The target was TtuA, a helix-turn-helix transcriptional regulator, and the binder a 65-residue, three-helix miniprotein.

Target sequence: MSYLDNVRVFVRVVELGTLSAAGRDQRVTPAVASNRIKELERHLGVRLFNRTTRKLSPTEHGRVFYDGAVKIIEAVNEAEGAIADLSRNPKGSLRITAPLGIGRRLIASGIPEFHDKYPDIEVRVRLSDHNVDILAEGVDVAFKLGVLEDSNLRMRGILNCERVLCASPDYLAGRGVPANADALIADKHDCLLLRYPGSKEYFWTLVTADGPRKFEVAGPYDSDDGDVLTQWALEGRGIINKPLFEVKAYLREGRLVEILKDSPPAPVQLAAIYPHKRFQDPKVRLMIDFMAERCQRLIGKLLQDEPAAAASSG

Starting binder: MTLEEFLERVRRELRREVRRYRRRGADLELYKEYLLQKYQMEFFNRFDVSFRERKRLFERAMRGV

Predicted structure:
């Protein structure tokens, strides 16, 4: 019993760098955490940390043991999780958020299927393309494109999503094709931006031959709904910056044309963002696992109809 | 792989890329942000830490880069 607790403390000291941080994580004092490390070292007959610094650094034995210790903890968690899945139905309420586009097409359409599998879990969905204060609004999971810095939130990465700049043939015929990224500004192209109250971001980060650069782009109108931006682009009203999977069908059909292929937008990550809790809520893990598999599968299908040379450059 | 080993790998790769990039005279801080993005997903999927803890760890690892 205490051996596994000692291993858990050891793993977190290695990962967090201090007894204080590990103690907080494991709900023990730094003194208790220190004693658990000493007990583990005594049991193994080796020192796991160097004793000459304020910051604990692992010895060679500590590094070797860490690799095994992580596997031990993972196996215990997996075994206990399998028993919990068999022994009870998860229940209660989940509050989730997602962007409007992905939310409508991938997340919300999966919610009835999730509920069929876990009928005692109520799901409350809010769709928004702007930042939601996850903690203030009591959100259990936020699905997002892009990662926002917040002090205590956790992240589960789902996919790295390539982005493209595109516009309709009619727009390009009337306004010309930008020869390079600087032409977006110099030729006053109508760049359609996702904007909402409190947003200060008027930049596209494009990966030029000289590396990434921010371009302060502009346009005659904007929206807080990314699908509105896509519709405007389809109507010939400007240039959009979108994940490839969202516009691939339009590119294939010729309704949109990719531009500035040598200076594409920086990719964005699809991720699940959630508050840190000392005891991980099974509902949260189940929702994240379900949606991660679903998004990976459905986005993969959206991308597979053509060779993905531009999408797979890495 | 330990967290320390991961951060040292990131530091080494960042140093190499930053040295090459400086010869071109581009925005160094934006380049660092761009490069760190590609490690973020791997970091969070390997290690159970918060954004605050990741920020602190990356800042410490990036000293002198």
């Amino acid at each position: 019993m205490s051996y596994l607790d000692n291993v858990r403390v050891f793993v977190r000291v290695v990962e967090l760098g201090t007894l204080s941080a590990a103690g907080r994580d494991q709900r023990v004092t730094p003194a208790v955490a220190s004693n658990r490390i000493k007990e583990l070292e005594r049991h193994l007959g080796v020192r796991l940390f160097n004793r000459t610094t304020r910051k604990l650094s692992p010895t060679e034995h500590g590094r070797v043991f860490y690799d095994g210790a992580v596997k031990i903890i993972e196996a215990v968690n997996e075994a206990e999780g399998a028993i919990a899945d068999l022994s009870r139905n998860p229940k209660g309420s989940l509050r989730i958020t997602a962007p409007l586009g992905i939310g409508r097409r991938l997340i919300a359409s999966g919610i009835p299927e999730f509920h069929d599998k876990y009928p005692d879990i109520e799901v409350r969905v809010r769709l928004s393309d702007h930042n939601v204060d996850i903690l203030a609004e009591g959100v259990d999971v936020a699905f997002k494109l892009g990662v926002l810095e917040d002090s205590n939130l956790r992240m589960r990465g789902i996919l790295n999503c390539e982005r493209v700049l595109c516009a309709s043939p009619d727009y390009l015929a009337g306004r010309g094709v930008p020869a390079n990224a600087d032409a977006l500004i110099a030729d006053k192209h109508d760049c359609l931006l996702l904007r909402y109250p409190g947003s200060k971001e008027y930049f596209w980060t494009l990966v030029t031959a000289d590396g990434p650069r921010k371009f302060e782009v502009a346009g005659p109108y904007d929206s807080d709904d990314g699908d509105v931006l896509t519709q405007w682009a389809l109507e010939g009203r400007g240039i959009i910056n979108k994940p490839l999977f969202e516009v691939k069908a339009y590119l294939r059909e010729g309704r949109l044309v990719e531009i500035l292929k040598d200076s594409p937008p920086a990719p964005v990550q699809l991720a699940a963002i959630y508050p840190h809790k000392r005891f991980q809520d099974p509902k949260v893990r189940l929702m994240i696992d379900f949606m991660a598999e679903r998004c990976q599968r459905l986005i993969g299908k959206l991308l597979q109809d053509e060779p993905a040379a531009a999408a797979s450059s890495g | 792989m330990t967290l320390e080993e991961f951060l040292e790998r990131v530091r080494r790769e960042l140093r190499r890329e930053v040295r090459r990039y400086r010869r071109r005279g581009a925005d160094l801080e934006l380049y660092k942000e761009y490069l760190l993005q590609k490690y973020q997903m791997e970091f969070f999927n390997r290690f159970d830490v918060s954004f605050r803890e990741r920020k602190r760890l990356f800042e410490r690892a990036m000293r002198g880069v």

The site spanned the target's V147–L153 loop, the R154–N160 strand, the D210–K214 segment, strand residues Q269 and I273, and a helix bearing R12 and E15. All structures and outcomes here were computed, and none was measured at the bench.

The first mutant carried Q37V, R52M and E53F. Binder Q37 and R52 had hydrogen-bonded through their backbones to target Q269 and S151, respectively, while E53 grazed target L16. This sequence was predicted to bind far more loosely. No reliable pose emerged to explain why, and the starting binder remained the template.

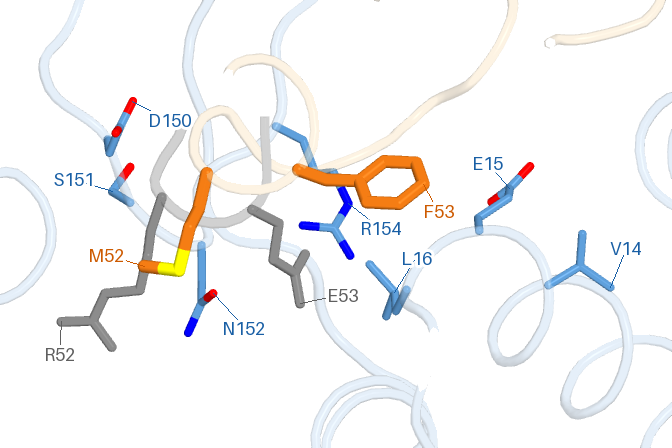
R52M and E53F near target L16 and S151, with old side chains gray, new ones orange and target residues blue. In every panel, a dashed line is a polar contact in that particular model; the discussion ignores those that don't recur across predictions.

Next came Q37N, F44M and F51L. Besides Q37's bond to target Q269, both phenylalanines had rested on target M155, with F51 also against target L153 and I273. Predicted affinity came out ahead, and this mutant became the template. N37 and M44 kept their predecessors' contacts, while L51 retained a backbone bond to target L153 and added one to S151. The smaller leucine may have fitted the loop better, though its effect was not isolated.

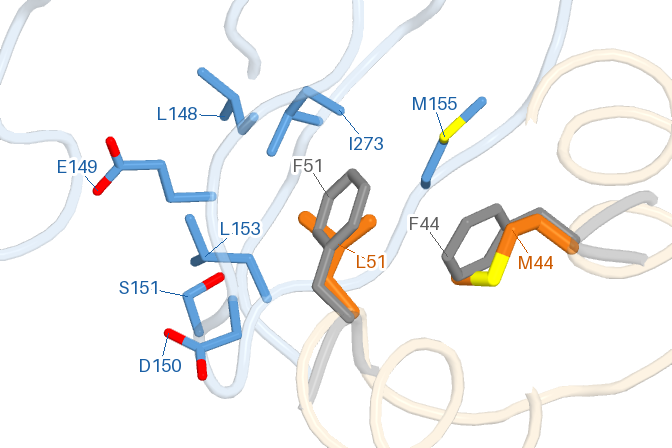
F51L and F44M beside target S151, L153, M155 and I273.

Of the residues replaced in T2V, F47H and D48Q, only D48 had held a steady contact, a salt bridge to target R154. The substitutions likely disfavored complex formation in the model and were dropped. Q48 still hydrogen-bonded to R154, but a neutral amide probably suited that positive charge less well.

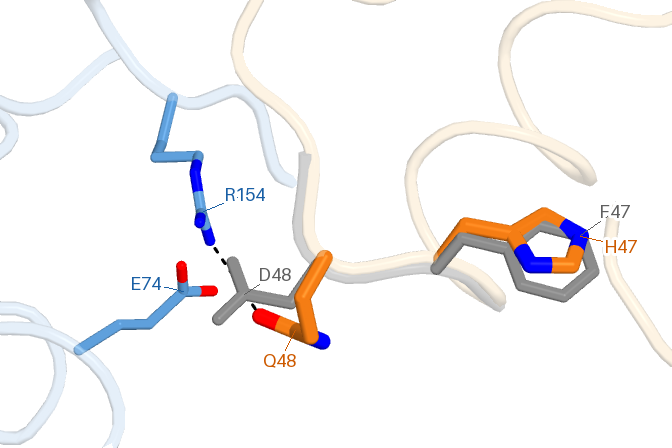
D48Q and F47H with target E74 and R154.

L30V, R54Y and K55R followed. L30 had lain against target T205 and P212–K214, R54 had brushed target L148, and K55 had paired with target D150. The sequence was predicted to bind more tightly and became the template. V30 still covered P212–K214, whereas Y54 and R55 made little contact. New salt bridges, from binder R24 to target D210 and binder E33 to target K214, may explain the gain.

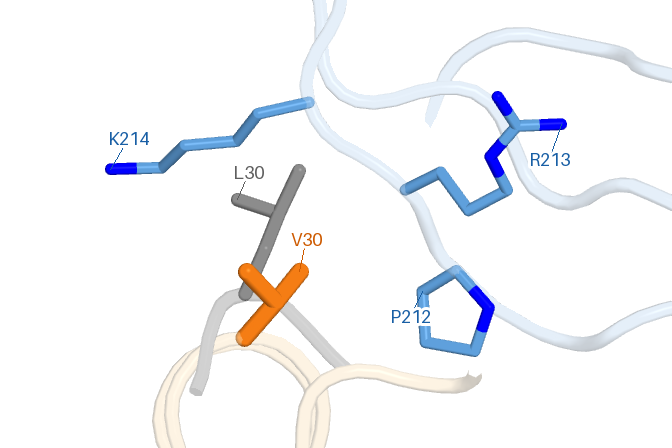
L30V against target P212, R213 and K214.

L14A, A26L and R46L changed peripheral residues, of which only A26 had grazed the target, at D210. Computed affinity came out about even, and the template stayed. L26 and L46 only skimmed the target, consistent with a minor role.

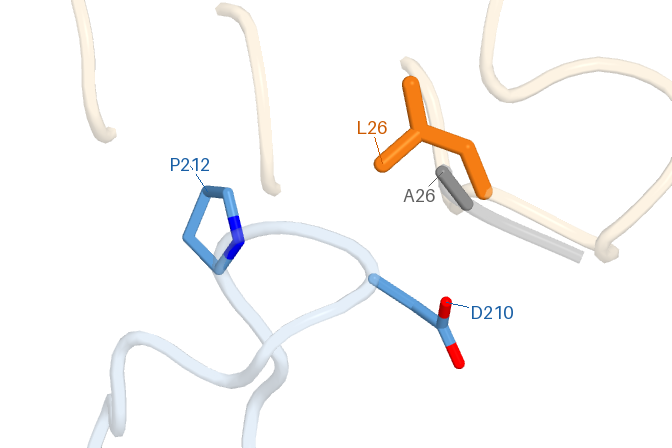
A26L near target D210 and P212.

Y34A, L51M and R55A were combined next. Y34 had contacted target V207, P212 and A266, L51 had nestled among target L148, L153, M155 and I273, and R55 had brushed target E149. The set was predicted to strongly disfavor complex formation. M51 preserved leucine's contacts, but A34 reached only P212, making the lost aromatic ring the likeliest cause.

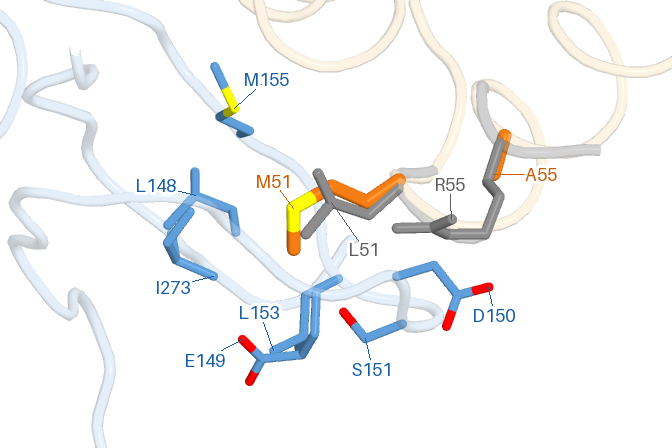
L51M and R55A with target L148, E149, L153 and M155.

Another mutant joined Y21Q, Q40W and R52N. Y21 had touched target D210 and G211, Q40 target V147 and M155, and R52 target D150–N152, including a salt bridge to D150. Modelled binding was far looser. W40 spread over more of the target, but the pose shifted, and the bridges from binder positions 24 and 52 disappeared. Tryptophan's bulk or the lost charge could have been responsible.

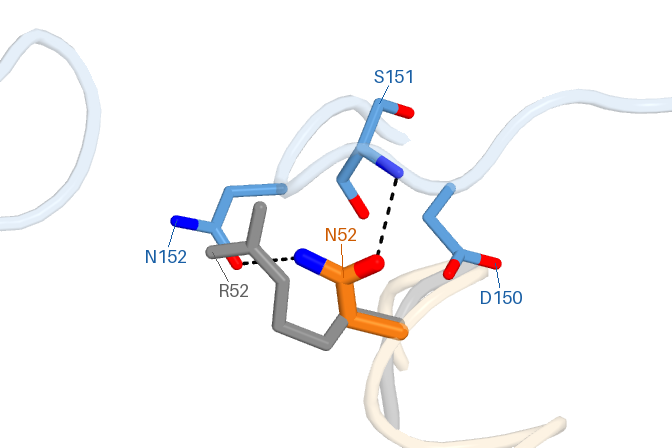
R52N beside target D150, S151 and N152.

E33Y, Q40G and V49D replaced, respectively, the partner of target K214, a side chain on target V147 and M155, and one skimming target R12, L16 and R154. Predicted affinity fell far behind the template's. There was no dependable pose to inspect, although glycine may have destabilized the second helix and tyrosine could not keep the salt bridge.

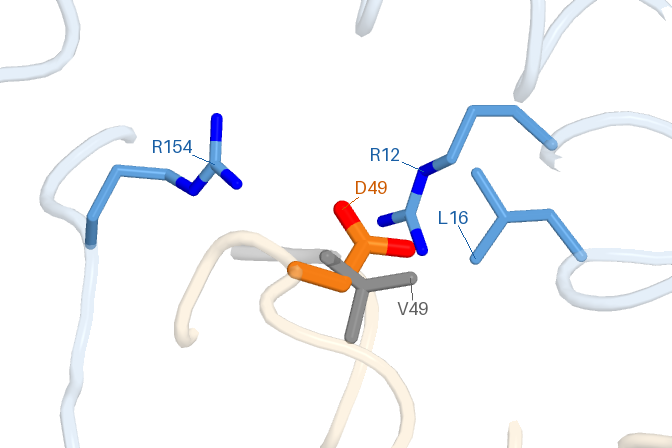
V49D near target R12, L16 and R154.

A26E, E33M and R52Y altered a residue near target D210 and the partners of target K214 and D150. In the model they likely disfavored complex formation. Both salt bridges vanished, as did binder R24's to D210, while Y52 kept only its backbone bond to target S151. Poorer charge pairing was a plausible cause.

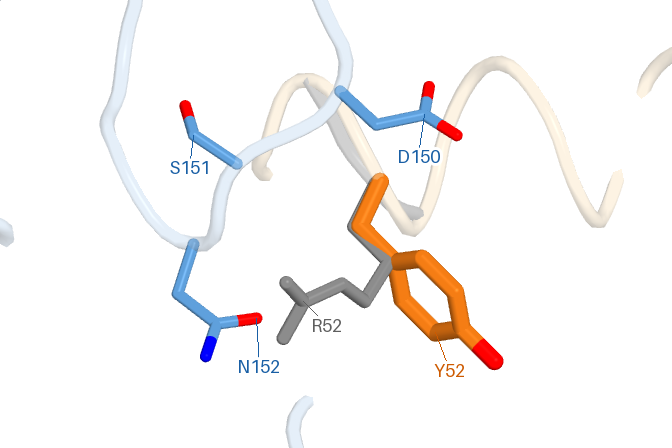
R52Y with target D150, S151 and N152.

V30L, L51F and R55K restored starting residues where V30 had met target P212–K214, L51 the hydrophobic patch around target M155, and R55 the edge of target E149. This sequence was predicted to bind much more loosely. F51 lay against target L148–D150 and no longer reached M155 or I273, suggesting that the ring fitted this patch less readily than leucine.

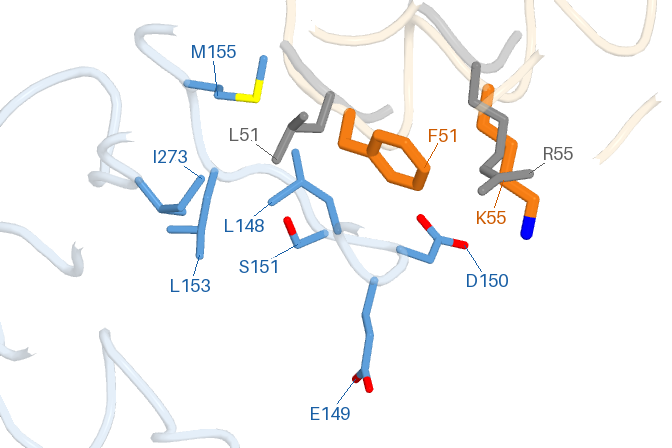
L51F and R55K with target L148–S151, M155 and I273.

Y31F, M41Y and R52I came next. Y31 had touched target P212, M41 had stretched along target G157–N160 and Q269, and R52 had bridged to target D150. Computed affinity came out behind. F31 kept P212, but Y41 reached only G157 and N160, and I52 lost the bridge. Flexible methionine probably followed the strand better than a rigid ring.

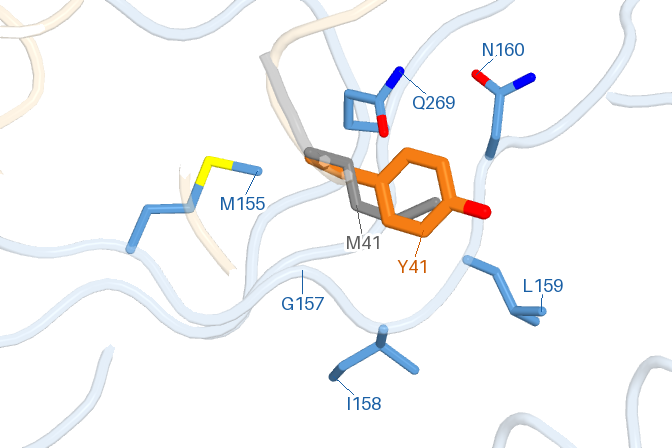
M41Y along target G157–N160 and Q269.

L3I, V30L and M44F changed residues resting on target E15, P212–K214 and M155, respectively. They were predicted to disfavor complex formation. Those contacts all persisted and so explained little, but binder E33 lost its bridge to K214.

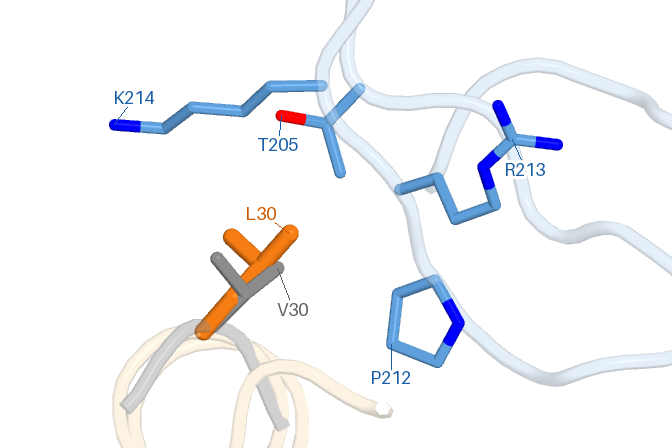
V30L beside target T205 and P212–K214.

V30A, Q40L and R52M replaced residues contacting target P212–K214, V147 and M155, and D150–N152. The mutant was modelled as binding more loosely. A30 scarcely reached its segment, L40 kept M155, and the bridges to target D150 from position 52 and to K214 were lost. Binder R55 picked up D150, apparently without making up the difference.

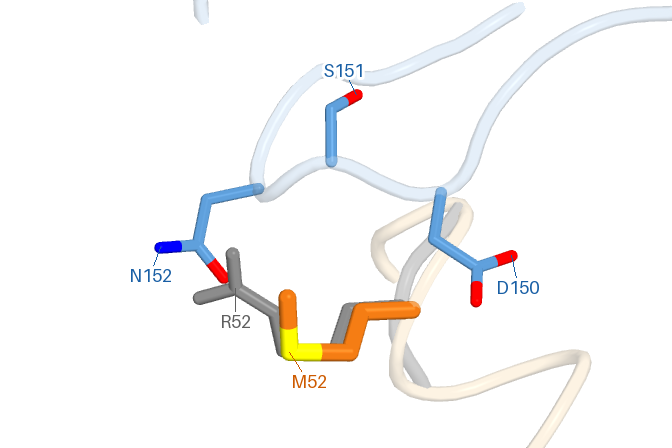
R52M near target D150, S151 and N152.

L14A and A26L were then combined with L28P. Neither L14 nor L28 had made steady contact, and A26 had grazed target D210. Predicted affinity came out ahead, and the substitutions were kept. P28 had no steady contact either, but binder Y21 gained a hydrogen bond to the backbone of target P212. Since L14A and A26L had been neutral alongside R46L, proline may have helped by shaping the start of the second helix, though direct contacts did not explain the gain.

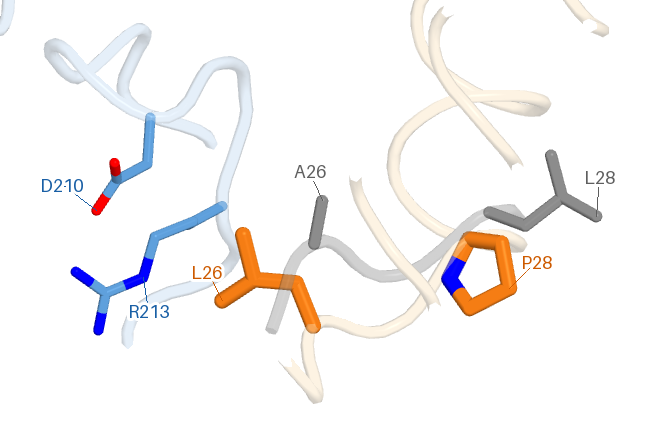
A26L and L28P with target D210 and R213.

This was the best design, predicted to bind far better than the start, with a confidently modelled interface. It carried L14A, A26L, L28P, L30V, Q37N, F44M, F51L, R54Y and K55R.

Final binder: MTLEEFLERVRREARREVRRYRRRGLDPEVYKEYLLNKYQMEFMNRFDVSLREYRRLFERAMRGV

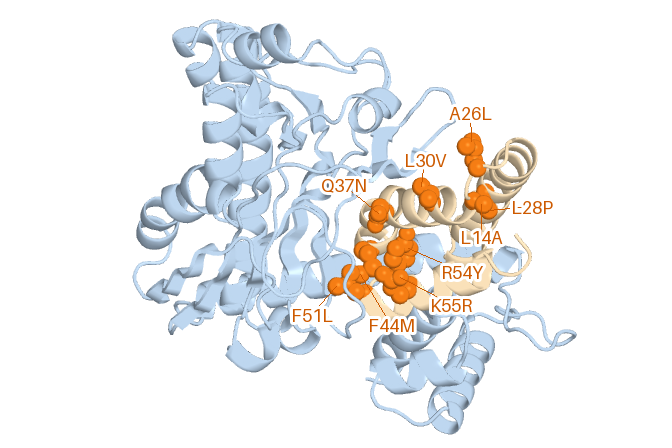
The final complex, with the target pale blue, the binder pale orange and side chains that differ from the start as orange spheres.

The predictions favored a binder with well-fitted hydrophobic side chains: valine at 30 against target R213 and K214, tyrosine at 34 on target P212 and A266, methionine at 41 and 44 along the target's M155–N160 strand, and leucine at 51 on target L153, M155 and I273. Around these, they favored backbone bonds from binder 51 and 52 to the target loop, and complementary charges pairing binder R24, E33, D48 and R52 with target D210, K214, R154 and D150, respectively. They disfavored mutants that removed those charges, truncated 30 or 34, placed rings at 41 or 51, or put glycine or tryptophan at 40. Because substitutions always came in groups, each single-position preference remained an inference.